# Minibinder variants against dTDP-4-dehydrorhamnose 3,5-epimerase

The surface covered on dTDP-4-dehydrorhamnose 3,5-epimerase was a stretch of β-strand flanked by loops, offering exposed backbone, aromatic side chains and several charges. A 71-residue minibinder lay across it, mainly using its third and fourth helices and the loop between them.

Target sequence: MKIIRTAIEDLLIIEPPVFGDERGFFLESWNAQKFADAGLDLTFVQDNHSRSQKGVLRGMHFQNPGPQGKLVRVVAGAVYDVAVDLRRSSPTFGQWVGVELSAANKRMFWVPEGFGHGFLTLEDNTDFLYKCTAPYAPQNEHSLAWDDPEVGIEWPLGSSRPQLSAKDQQGQSLSQIEAFA

Starting binder: QSADDFDWAAFRDRAERSPDPAEVLADPRFIEWLRVRGRSMTENPSDEQVERFVARRRAFILRYVRRARAQ

All structures and outcomes here were computed, not measured, and real binding may differ.

## 1. Arg37 to Ile

Changing Arg37 to Ile lowered the binder's predicted affinity. From helix 3, the arginine had hydrogen-bonded to the backbone of target Ala7, which an isoleucine side chain cannot do. The candidate could not be placed reliably.

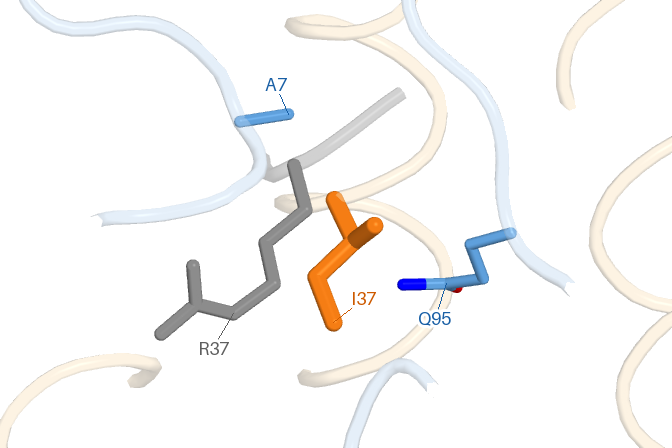
Arg37 to Ile near target Ala7 and Gln95, with the old side chain gray, the new one orange and target residues blue. Dashes in these pictures mark polar contacts in a single prediction; the text counts only contacts that most of the models share.

## 2. Asp4 to Glu, Trp8 to Arg, Arg57 to Asn

The binder with these changes was predicted to fall far short of the running best. Asp4 had no steady contact, but Trp8 had rested on target Pro91, and Arg57 had hydrogen-bonded to the backbone of target Pro91 and Phe93. Disturbing that loop's partners plausibly hurt, though no dependable pose emerged to show it.

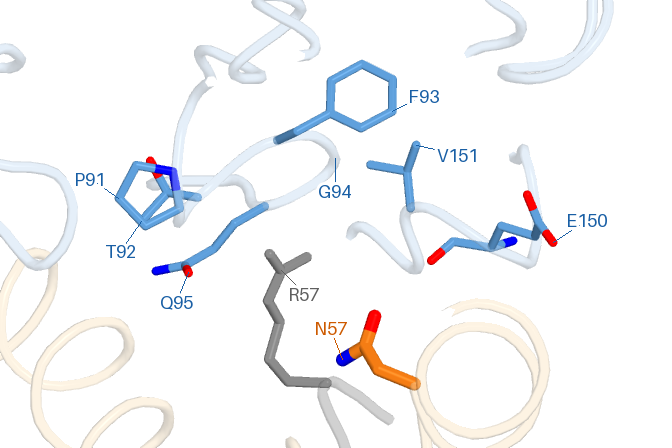
Arg57 to Asn, laid onto the earlier pose, beside target Pro91 through Gln95.

## 3. Arg57 to Val

With valine replacing Arg57 in helix 4, expected affinity was about unchanged. Valine gave up the backbone hydrogen bonds and leaned on target Gln95, while binder Arg12 reached the backbone of target Ser89. These gains may have offset the loss. The start remained the running best.

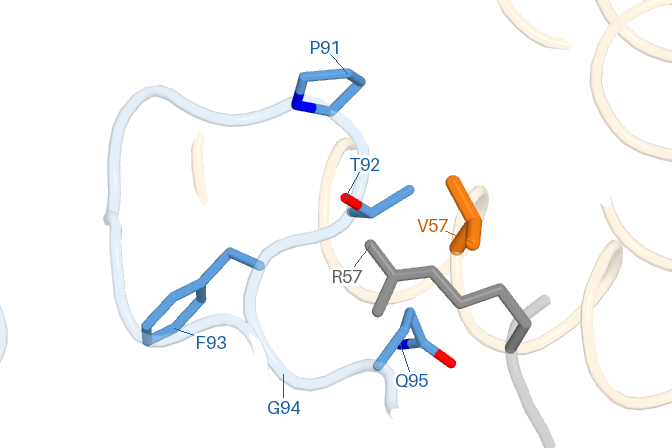
Arg57 to Val beside target Pro91 through Gln95.

## 4. Trp8 to Ile, Thr42 to Gly, Phe60 to Arg

When these changes were made, modelled recognition deteriorated sharply, leaving no trustworthy pose. Trp8 had covered target Pro91, Thr42 had hydrogen-bonded to target Tyr80 and Gly98, and Phe60 had nestled against target Phe93, Gly94, Glu150 and Leu174. Any of the three could have been responsible.

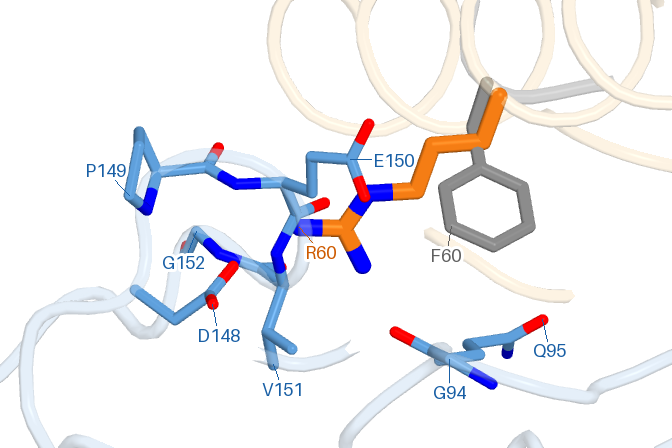
Phe60 to Arg, laid onto the earlier pose, near target Gly94, Gln95 and Asp148 through Gly152.

## 5. Ser40 to Gly

Changing Ser40 to Gly greatly raised predicted affinity, and this candidate became the running best. Near the end of helix 3, glycine kept the backbone-to-backbone hydrogen bond with target Ala7 but shed serine's packing against target Thr6 and Ala7. No new contact explained the gain; perhaps the backbones met more comfortably without a side chain.

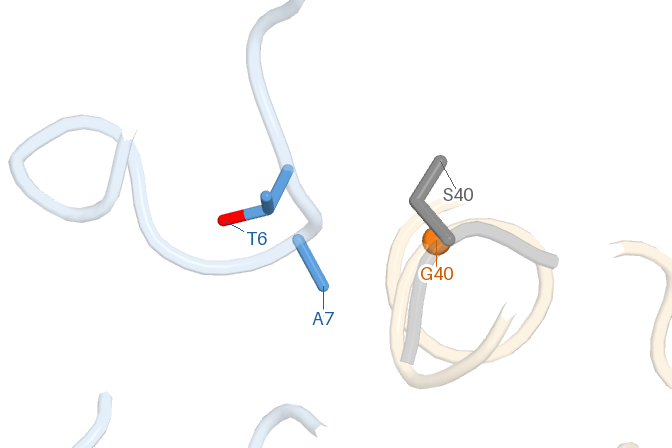
Ser40 to Gly beside target Thr6 and Ala7.

## 6. Thr42 to Gln

The binder with Thr42 changed to Gln was predicted to underperform the running best badly. This loop threonine had hydrogen-bonded to target Tyr80 and touched target Trp96. Glutamine is also polar but may be too long for that spacing; its placement was uncertain.

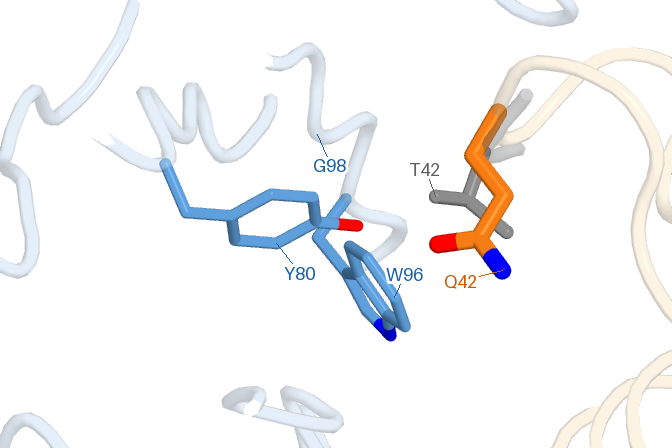
Thr42 to Gln, laid onto the earlier pose, near target Tyr80, Trp96 and Gly98.

## 7. Glu43 to Gln

Once Glu43 became Gln, expected affinity was far lower, with no convincing pose. The loop glutamate had formed a salt bridge with target Arg107. Since glutamine keeps nearly the same shape, the charge was probably what mattered.

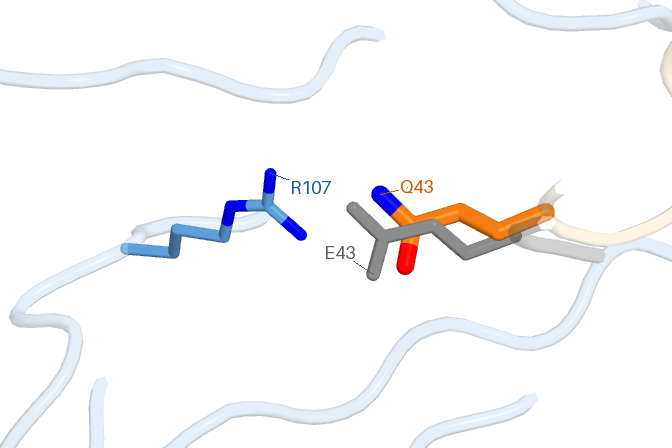
Glu43 to Gln beside target Arg107.

## 8. Trp8 to Tyr, Val50 to Ile, Phe60 to Arg

With these changes, computed recognition deteriorated severely and the pose was unresolved. Val50 had made no lasting contact, while tyrosine offered target Pro91 a smaller ring. Putting a charge where Phe60 had met target Phe93 and Leu174 seemed the likeliest cause, but was never tested alone.

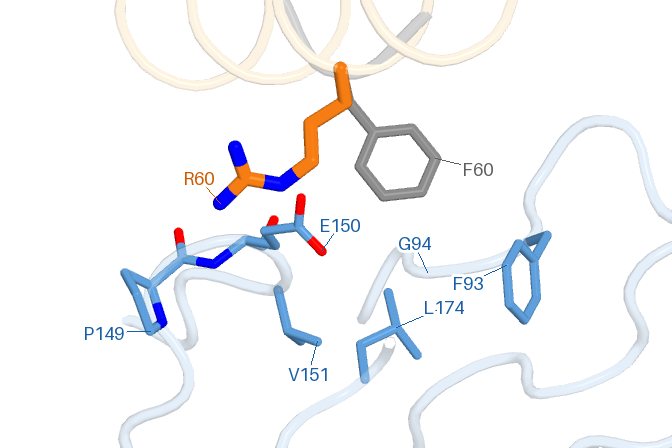
Phe60 to Arg, laid onto the earlier pose, near target Phe93, Glu150 and Leu174.

## 9. Arg57 to Asn

Introducing Asn for Arg57 alone steeply lowered predicted affinity, and no reliable pose remained. Asparagine is probably too short to reach the backbone of target Pro91 and Phe93 as arginine had, and too polar to compensate by packing as valine had in the starting design.

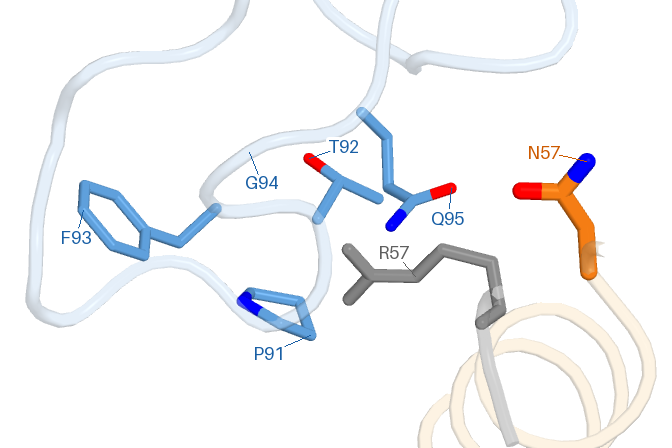
Arg57 to Asn beside target Pro91 through Gln95.

## 10. Gly40 to Tyr, Glu43 to Gln, Gln49 to Arg

The binder with these changes trailed far behind the running best in the prediction. Its pose shifted: Tyr40 only grazed target Ala7, while positions 43 and 49 let go of target Arg107 and Glu154. Hydrogen bonds to target Gly98 and Tyr80 also went. Bulk at position 40 may have compounded the already costly loss of Glu43.

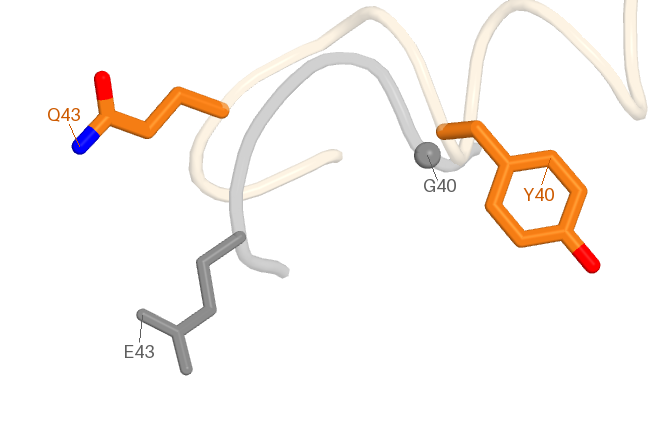
Gly40 to Tyr and Glu43 to Gln, with the old binder laid onto the new pose.

## 11. Asn44 to Gln, Phe60 to Arg, Tyr64 to Arg

Once these changes were in the sequence, expected affinity was much lower and the binder's position unclear. Asn44 had lacked a steady partner, but Phe60 and Tyr64, a turn apart on helix 4, had both lain against target Phe93. Two arginines presumably suited that nonpolar ring poorly.

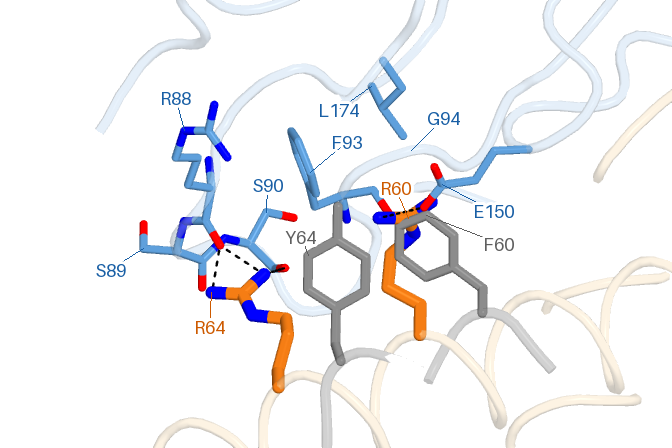
Phe60 to Arg and Tyr64 to Arg near target Arg88, Phe93, Glu150 and Leu174.

## 12. Met41 to Glu

When Met41 became Glu, modelled recognition deteriorated. At the end of helix 3, methionine had lain on target Trp96 while its backbone paired with that of target Gly98. Glutamate traded both for contacts with target Ala7 and Gln95, and neighbouring binder Thr42 lost its bond to target Tyr80. A carboxylate was probably a poor partner for the indole.

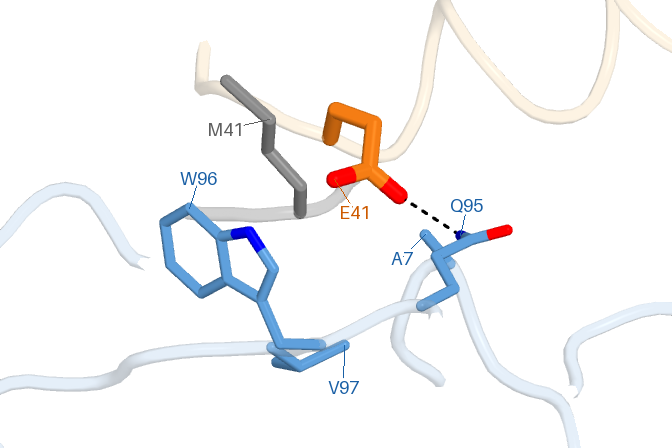
Met41 to Glu near target Ala7, Gln95, Trp96 and Val97.

## 13. Met41 to Ser

Changing Met41 to Ser lowered predicted affinity. Serine merely brushed target Ala7, again giving up target Trp96 and Gly98. With both charged and small polar replacements falling short, methionine's long nonpolar side chain seemed to be what seated this segment.

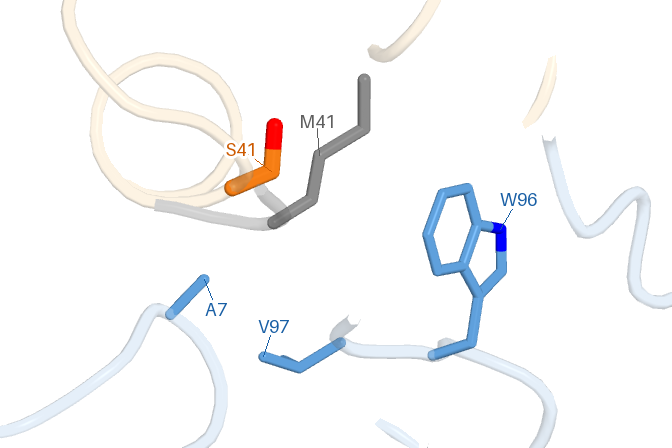
Met41 to Ser near target Ala7, Trp96 and Val97.

## 14. Arg37 to Lys

The binder with Arg37 changed to Lys was predicted to outbind the running best, and replaced it. In the Gly40 design, arginine had only skimmed target Ala7, Thr92 and Gln95. Lysine hydrogen-bonded to the backbone of the first and packed against the other two. It apparently fitted better than arginine while keeping the donor that isoleucine lacked.

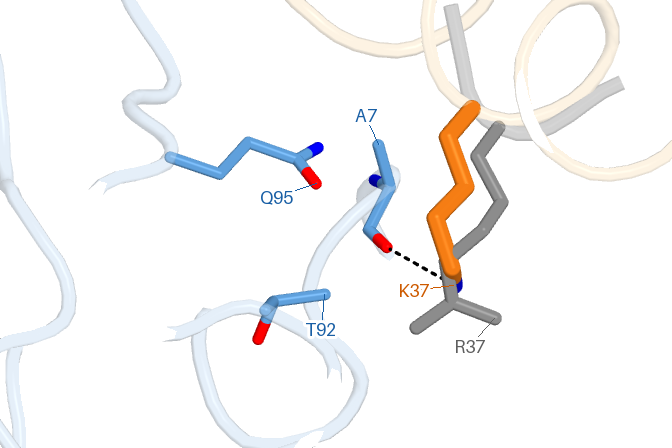
Arg37 to Lys among target Ala7, Thr92 and Gln95.

## 15. Phe53 to Arg, Tyr64 to Leu, Arg67 to Glu

Once these helix 4 changes were in, expected affinity was higher, and all three were carried forward. Position 53 exchanged packing on target Gln95 for a salt bridge with target Glu154. Leu64 kept the nonpolar contact with target Phe93, and position 67 lost a glancing contact with target Ser175. No single change could be credited.

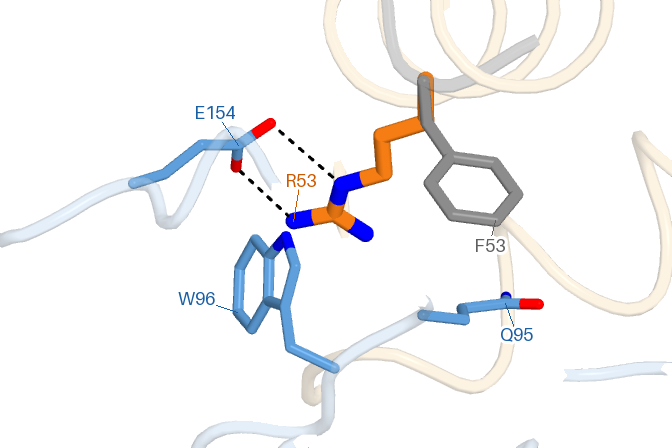
Phe53 to Arg near target Gln95, Trp96 and Glu154.

## 16. Arg53 to Glu

When Arg53 became Glu, computed recognition continued essentially unaltered, and the running best kept arginine. The salt bridge to target Glu154 disappeared, but binder Gln49 regained its hydrogen bond to that residue, as did binder Thr42 to target Tyr80. The bridge therefore looked replaceable.

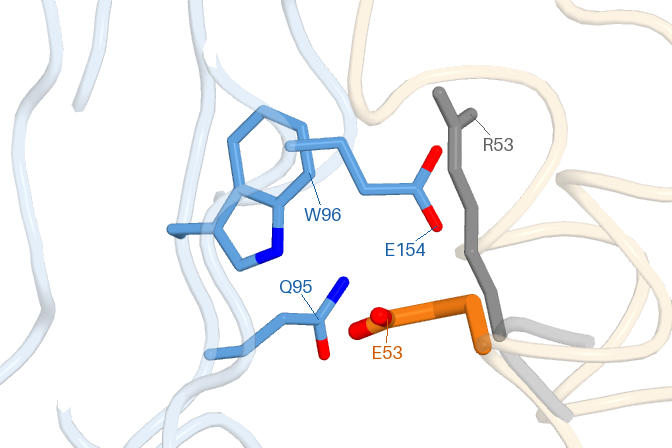
Arg53 to Glu near target Gln95, Trp96 and Glu154.

## What this target wants from a binder

The best design overall was candidate 15, carrying Lys37, Gly40, Arg53, Leu64 and Glu67, and it was predicted to bind far better than the start.

Final binder: QSADDFDWAAFRDRAERSPDPAEVLADPRFIEWLRVKGRGMTENPSDEQVERRVARRRAFILRLVREARAQ

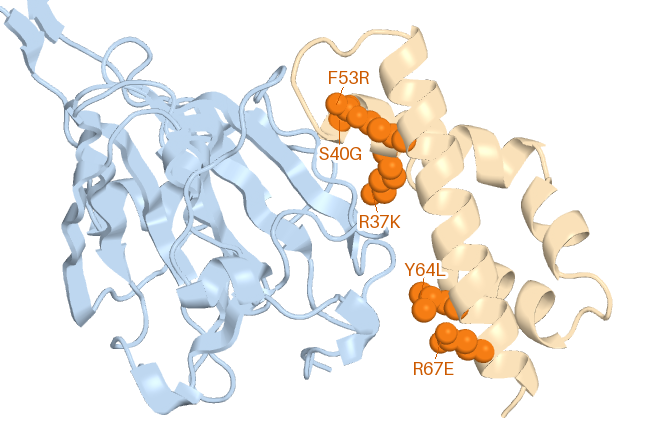
The final complex, with the target pale blue, the binder pale orange and side chains that differ from the start as orange spheres.

The predictions favored a close fit from helix 3 into the following loop: lysine at binder position 37 and glycine at 40 against the backbone of target Ala7, methionine at 41 and compact threonine at 42 on target Trp96, and a negative charge at 43 facing target Arg107. Polar replacements at 41, isoleucine at 37 and glutamine at 42 or 43 were each disfavored.

On helix 4, they favored nonpolar side chains at 60 and 64 over target Phe93, and accepted arginine or valine at 57, but not asparagine. Position 53 tolerated either charge. Every candidate that replaced binder Trp8 or put arginine at 60 fared far worse, so both moves looked worth avoiding, although neither was tried alone.